Scientist: How does a minibinder grip a helical surface where tiny side chains lie among bulky tyrosines and charged groups? The target is the phage gp6-like head-tail connector protein.

Target sequence: MAANLETLKSSLRIDGDDDDELLKGYLSAATSYIKQAIGDENSVPGFYETEGVSNLFETAVYALAGSYWYYRTSITSNTVNPVDLVVDSIIGQLRGLYNQKQDEVNDNGN

Starting binder, 80 residues: SRIREAARELLKDKDEELVDRIEEFFDEYGVTDEEFDRNFENIPGNAGIIILLHEYASSDDEDAREEAEEILEAIEEAQQ

Predicted starting complex, target first:
């Protein structure tokens, strides 16, 4: 997992450690959701560590995990809805790249 | 069940033994479908499974903690 807890906490302006395990759960859930939407690592090894991919992937993970935190803390407002658009846009871009990389792996017999 | 359906979605119907294990875990610790729906109303069910497992992985109950961690590891491997 390239995303980390301290970056998420900083983005959410969380100063304490009381919610660390909860936030790890949000990161894990977001990571799993996004990878399922794009593609598994067995078919394209190292895809999510690829330069250019990793930054977009991390951005989507932080955005989605942050939305989970807001929904669970009852401070949710309509202003968190734009997160879905950003995440969906990133997933779309990375699905395209994933499919291209997968075709290259298949062509090379790797 | 709502929980079983969410677990199947999480694993894309590829590991019924693990789906059974997830459902049995939540049943053992008293998580009902109604409680699950209430806690994750605005969150996809498959994400809710992972989130809730992490909550048990941080609990004071050593047995729940160990089992939840094993399930989370199995989920990660199945999704590879």
């Amino acid at each position: 997992m390239a995303a980390n807890l301290e970056t998420l906490k900083s983005s959410l302006r969380i100063d304490g450690d009381d919610d660390d395990e909860l936030l790890k759960g949000y990161l894990s859930a977001a990571t799993s959701y996004i990878k399922q939407a794009i593609g598994d690592e067995n078919s394209v090894p190292g895809f999510y560590e690829t330069e250019g991919v990793s930054n977009l992937f991390e951005t989507a993970v932080y955005a989605l995990a942050g939305s989970y935190w807001y929904y669970r803390t009852s401070i949710t407002s309509n202003t968190v809805n734009p997160v879905d658009l950003v995440v969906d846009s990133i997933i779309g871009q990375l699905r395209g790249l994933y499919n291209q990389k997968q075709d290259e792996v298949n062509d090379n017999g790797n | 069940s709502r929980i079983r359906e969410a677990a199947r979605e999480l694993l894309k119907d590829k590991d019924e033994e693990l789906v059974d294990r997830i459902e049995e875990f939540f049943d053992e610790y008293g998580v009902t479908d109604e409680e699950f729906d209430r806690n994750f109303e605005n969150i996809p069910g498959n994400a809710g499974i992972i989130i809730l497992l992490h909550e048990y992985a941080s609990s004071d109950d050593e047995d729940a903690r160990e089992e939840a961690e094993e399930i989370l590891e199995a989920i990660e491997e199945a999704q590879q």

Colleague: It has to fit both the contours and the polar groups. All structures here come from a model, and effects on binding are computed from them, not measured. Each variant is compared with the baseline, the best design so far, and mutations always refer to the binder.

Scientist: In helix 4, N46 hydrogen-bonds to target Q36. What does N46->Q do?

Colleague: It is predicted to improve binding and joins the baseline. Q46 rests against target Y33, probably because the extra methylene brings the ring within reach.

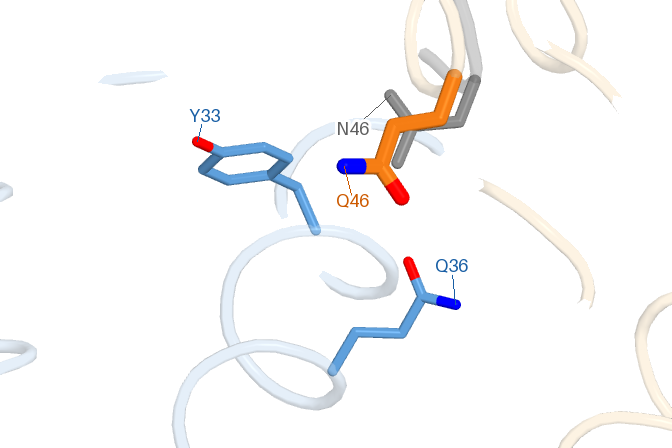
N46->Q beside target Y33 and Q36, with the old side chain gray, the new one orange and target residues blue. The close-ups each come from a single predicted structure, whose polar contacts are dashed; only those that persist from model to model count as bonds in the text.

Scientist: What about F40->Y in helix 3, where F40 lies against target R72?

Colleague: This variant underperforms in silico, so F40 stays. Y40 keeps the contact and adds a hydrogen bond to R72, which may not repay the cost of taking polar groups out of water.

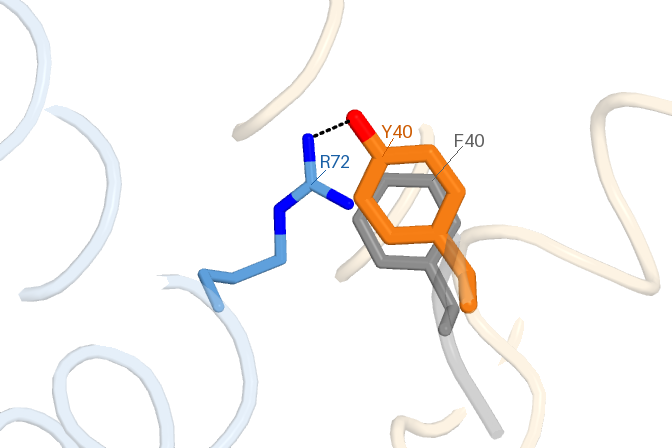
F40->Y beside target R72.

Scientist: Suppose we combine N39->Y, I43->F and S58->R. N39 in helix 3 grazes target R72, loop residue I43 nestles against target Y68, Y71 and R72, and S58 in helix 4 meets target E21.

Colleague: Together they are predicted to impair binding severely and are dropped. No reliable bound arrangement emerges. Three larger side chains may crowd the interface, but this variant cannot separate their effects.

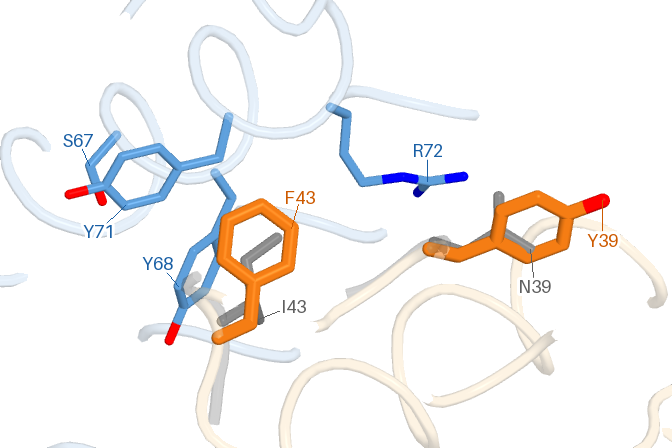
I43->F and N39->Y laid onto the baseline's pose, near target S67, Y68, Y71 and R72.

Scientist: And F40->P, replacing the ring that touches target R72?

Colleague: That is predicted to diminish binding and is not kept. P40 has no lasting contact with the target. Losing the aromatic surface probably hurts, and proline may also distort helix 3.

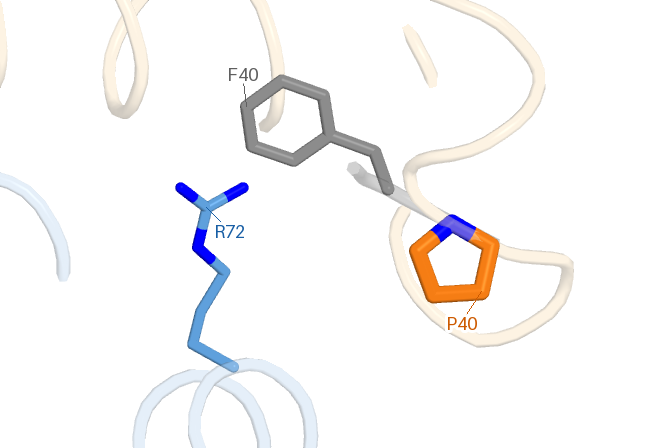
F40->P beside target R72.

Scientist: I50 in helix 4 covers target S28 and A29. How does I50->V fare?

Colleague: It underperforms in silico, so I50 remains. Valine touches the same residues but, being a carbon smaller, presumably fills the space over them less well.

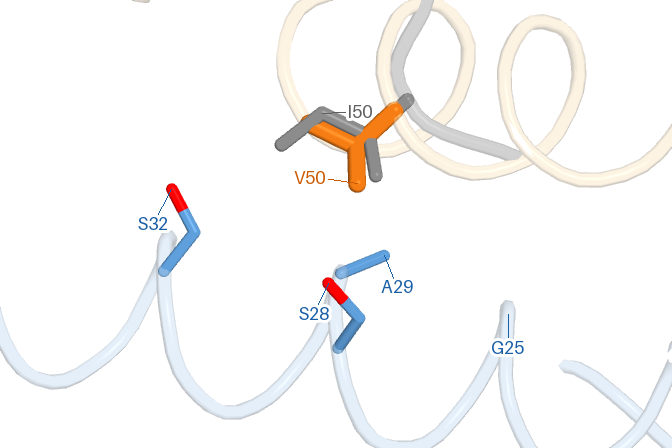
I50->V near target G25, S28, A29 and S32.

Scientist: What does N39->Y do alone, given that N39 only brushes target R72?

Colleague: It is predicted to diminish binding sharply, and N39 is retained. The model cannot place this binder with confidence. The mutation could therefore account for the triple variant's result by itself, perhaps because a ring has no room here.

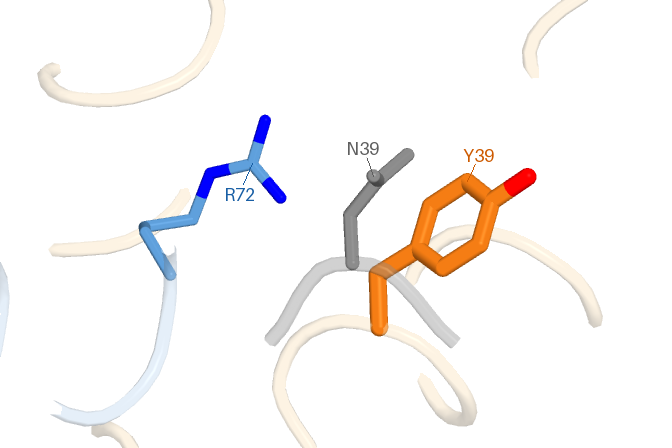
N39->Y beside target R72.

Scientist: Consider L10->V in helix 1 with Q80->M at the chain's end. The old residues form backbone hydrogen bonds to target Q36 and N42, respectively.

Colleague: Predicted binding is essentially unchanged, and the baseline stands. Both bonds persist, plausibly because backbone groups remain available when the side chains change.

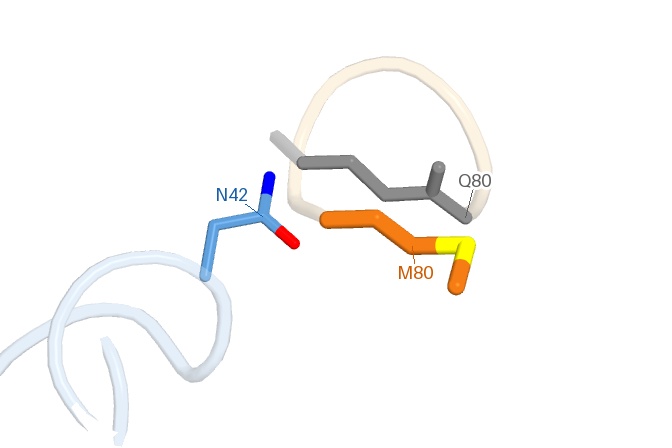
Q80->M beside target N42.

Scientist: How about Q46->H with I50->Y? Q46 touches target Y33, and I50 sits over target S28 and A29.

Colleague: The pair underperforms badly in silico and is set aside, with no dependable placement on the target. Tyrosine may be too large so close to the target helix, though histidine could also contribute.

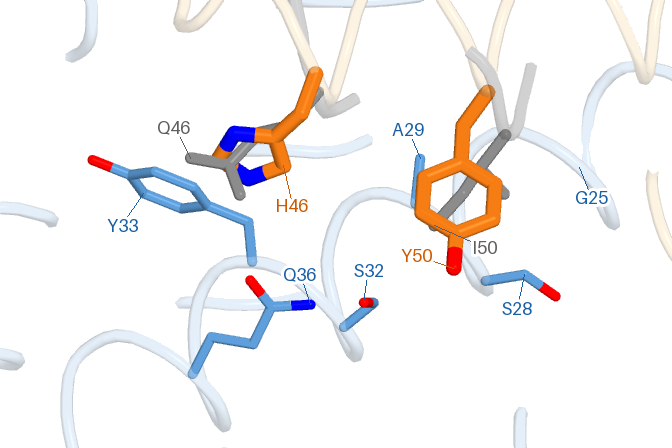
Q46->H and I50->Y near target S28, A29, Y33 and Q36.

Scientist: Neither L52 in helix 4 nor E69 in helix 5 touches the target consistently. What happens with L52->A and E69->R?

Colleague: The pair is predicted to boost binding, and both are carried forward. Neither new residue makes a stable target contact, so contacts do not explain the gain. Altered helix packing or overall charge might, but neither mutation can be credited alone.

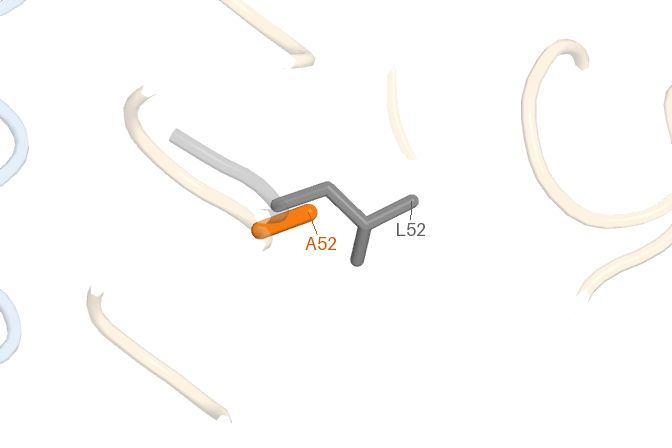
L52->A, with no target residue close enough to draw.

Scientist: Loop residue P44 leans on target Y33. What comes of P44->I?

Colleague: It is predicted to impair binding greatly, so proline stays. The binder's position becomes uncertain. Proline's restricted backbone may shape the loop leading into helix 4 in a way that isoleucine cannot.

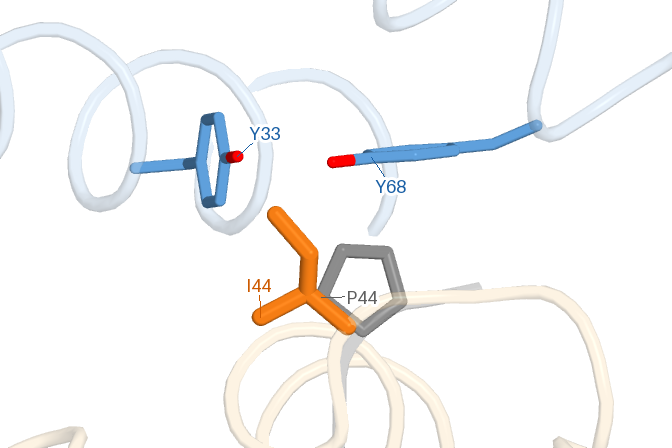
P44->I laid onto the baseline's pose, near target Y33 and Y68.

Scientist: Take N42->D with A47->I. The binder's loop residue N42 touches target Y71 and hydrogen-bonds to the backbone of target S77, while A47 in helix 4 meets target Y68.

Colleague: This variant underperforms by a wide margin in silico and is discarded. There is no trustworthy complex to inspect. The new charge, the branched bulk or both could be responsible.

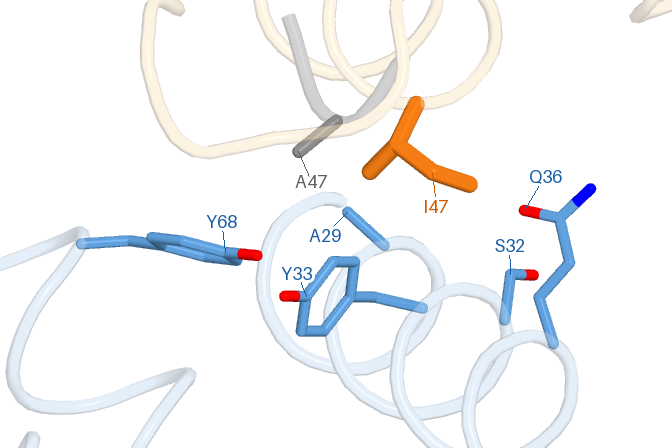
A47->I among target A29, S32, Y33, Q36 and Y68.

Scientist: What about Q46->S, where glutamine rests on target Y33?

Colleague: It is predicted to diminish binding steeply, leaving Q46 in place. Serine only skims target Y33 and Q36, which supports the idea that this position needs reach.

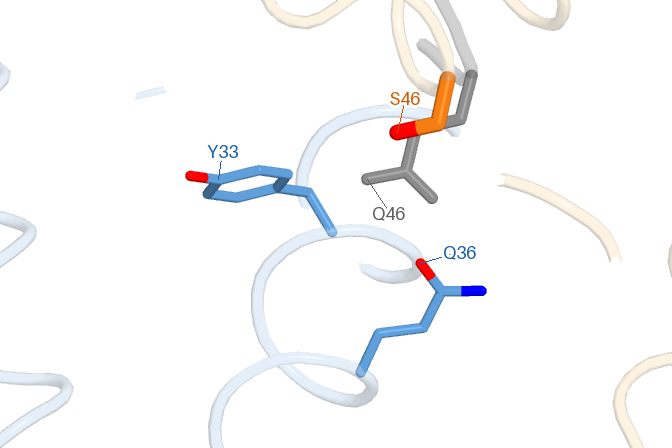
Q46->S beside target Y33 and Q36.

Scientist: In the current baseline, H54 in helix 4 hydrogen-bonds to target E21 and touches target K24 and G25. How does H54->W do?

Colleague: It underperforms in silico and is not adopted. Tryptophan covers target K24, G25 and S28, but the E21 bond disappears, as does binder L10's backbone bond to target Q36. The large ring may shift how the binder sits.

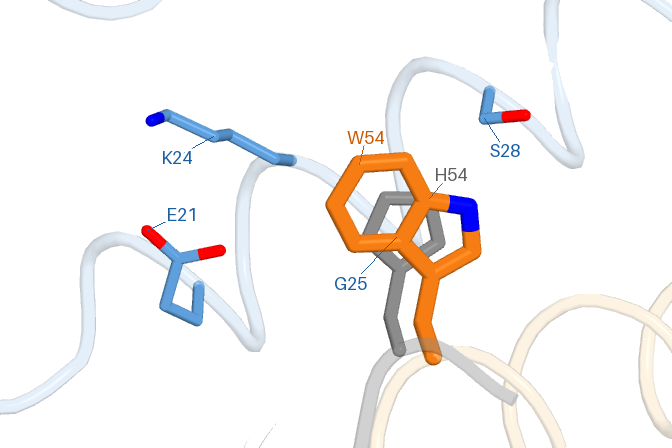
H54->W near target E21, K24, G25 and S28.

Scientist: Loop residue K12 lies along target Q36 and hydrogen-bonds to its backbone. What does K12->Q do?

Colleague: It is predicted to improve binding and enters the baseline. Q12 still lies against Q36 but lacks that bond, so the contacts offer no clear explanation. A neutral side chain may be easier to bury partly here.

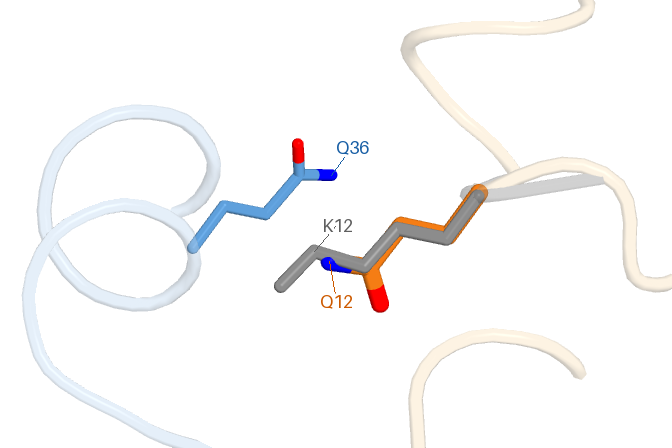
K12->Q beside target Q36.

Scientist: And F40->Y on this baseline, with F40 still against target R72?

Colleague: Here it outperforms the baseline in silico and is kept. Y40 contacts R72 without the hydrogen bond seen earlier. The binder has since acquired L52->A, E69->R and K12->Q, so the reversal may reflect a subtly different setting for the ring.

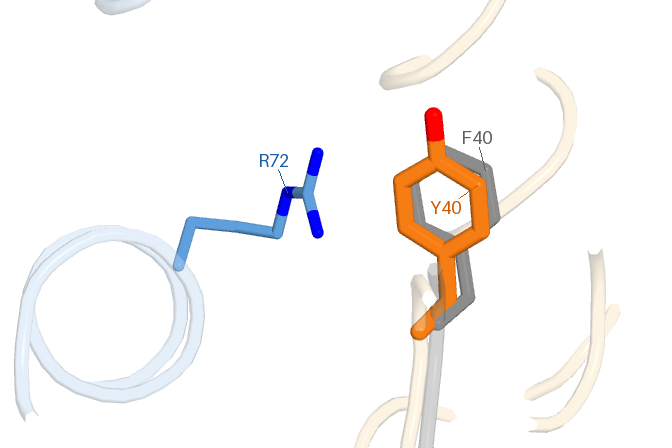
F40->Y next to target R72.

Scientist: Suppose I50->Y, H54->Y and S58->A come together. I50 covers target S28 and A29, H54 engages target E21, K24 and G25, and S58 also touches E21.

Colleague: They are predicted to impair binding heavily, and the baseline stands. No convincing docked structure results. Both variants containing Y50 behave this way, which suggests crowding there, although neither isolates it.

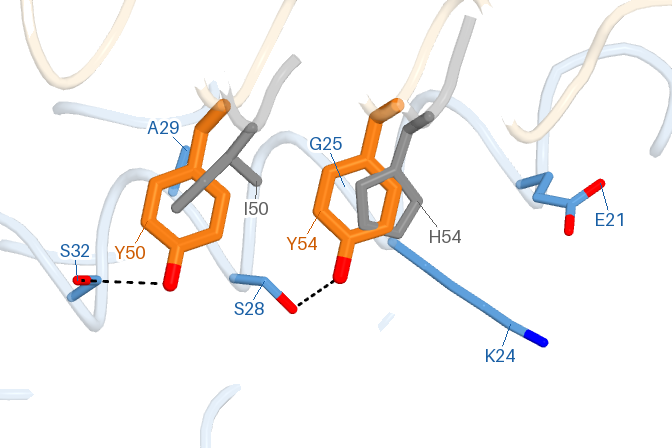
I50->Y and H54->Y near target E21, K24, G25, S28 and A29.

Scientist: What of E28->R, H54->Y and Q79->L? Binder E28 in helix 2 has no regular target contact, H54 bonds to target E21 beside K24 and G25, and Q79 in helix 5 hydrogen-bonds to target S32.

Colleague: In silico, the variant underperforms severely and is dropped. R28 makes no lasting contact, Y54 touches target E21, K24, G25 and S28, and L79 hardly reaches S32. Binder A57 also loses contact with E21. Losing the S32 bond is a plausible cause, but the charge reversal or the new ring could matter too.

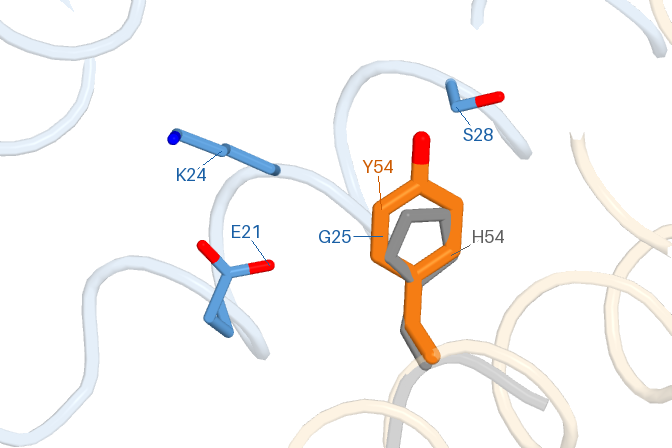
H54->Y near target E21, K24, G25 and S28.

Scientist: How do Y40->F, I43->G and I50->A fare? Y40 meets target R72, I43 meets target Y68, Y71 and R72, and I50 meets target S28 and A29.

Colleague: The combination is predicted to diminish binding drastically and is not kept. Its binding geometry is unresolved. Trimming both isoleucines probably removes too much nonpolar surface, and glycine may loosen the loop.

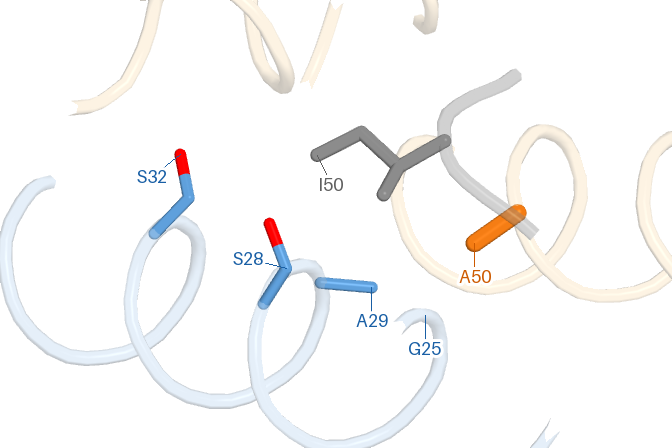
I50->A near target G25, S28, A29 and S32.

Scientist: Consider A47->S, H54->Y and S58->A. A47 touches target Y68, H54 engages target E21, K24 and G25, and S58 rests against E21.

Colleague: This set is predicted to boost binding and becomes the baseline. S47 keeps the Y68 contact and adds a hydrogen bond to it, while Y54 lies over target K24, G25 and S28. A58 only grazes target E21, and binder A57 loses touch with it. The new bond and ring contacts may outweigh the looser hold on E21, but no single mutation can take the credit.

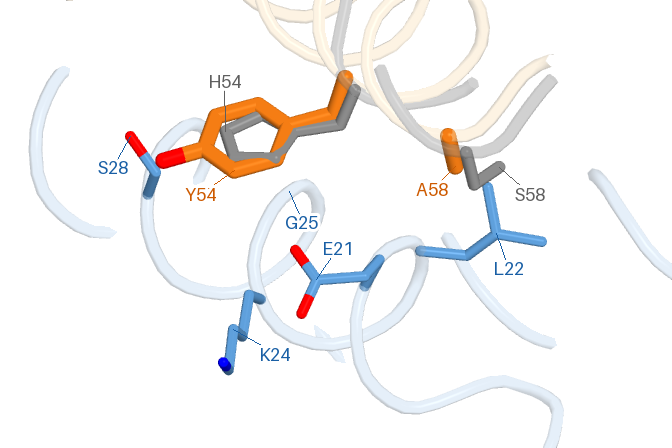
H54->Y and S58->A near target E21, L22, K24, G25 and S28.

Scientist: Which design is best overall?

Colleague: That one, which far outperforms the starting binder in silico and has a confidently predicted interface. It carries K12->Q, F40->Y, N46->Q, A47->S, L52->A, H54->Y, S58->A and E69->R.

Final sequence: SRIREAARELLQDKDEELVDRIEEFFDEYGVTDEEFDRNYENIPGQSGIIIALYEYAASDDEDAREEAREILEAIEEAQQ

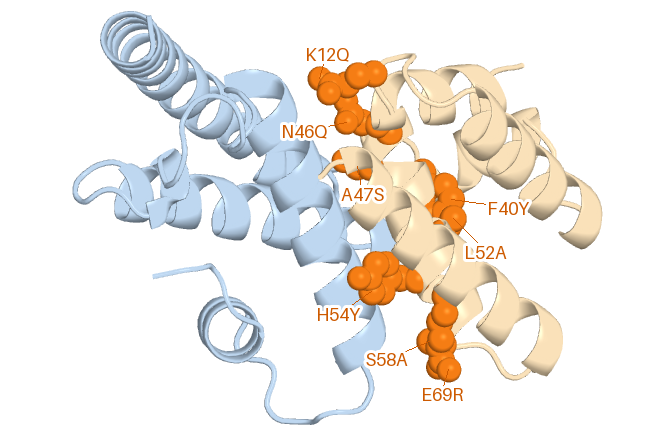
The final complex, with the target pale blue, the binder pale orange and side chains that differ from the start as orange spheres.

Scientist: So what does this target want from a binder?

Colleague: The predictions favor a closely fitted helix 4 and its preceding loop. Along the helix, they favor glutamine at 46, long enough to touch target Y33 and, in the final design, hydrogen-bond to target Q36. Isoleucine at 50 covers the small target residues S28 and A29. A small hydroxyl-bearing residue at 47, facing target Y68, is favored as part of a set with tyrosine at 54 and alanine at 58. Binder I51 contacts target Y26, A29 and Y68, and binder E55 forms a salt bridge with target R72, though neither is tested by mutation.

Around the target's tyrosines and R72, the favored design keeps nonpolar I43, rigid P44, compact N39 and an aromatic ring at 40, where the choice between phenylalanine and tyrosine depends on the rest of the binder. Elsewhere, neutral Q12 meets target Q36, and Q79 keeps its hydrogen bond to target S32.

The predictions argue against shortening 46 or 50, replacing P44 with isoleucine, and placing tyrosine at 39, proline at 40 or tryptophan at 54. Extra bulk at 47 or 50 also looks unfavorable, though that evidence comes only from combined mutations. Overall, they favor side chains sized to the local surface, and an added hydrogen bond alone does not ensure better predicted binding.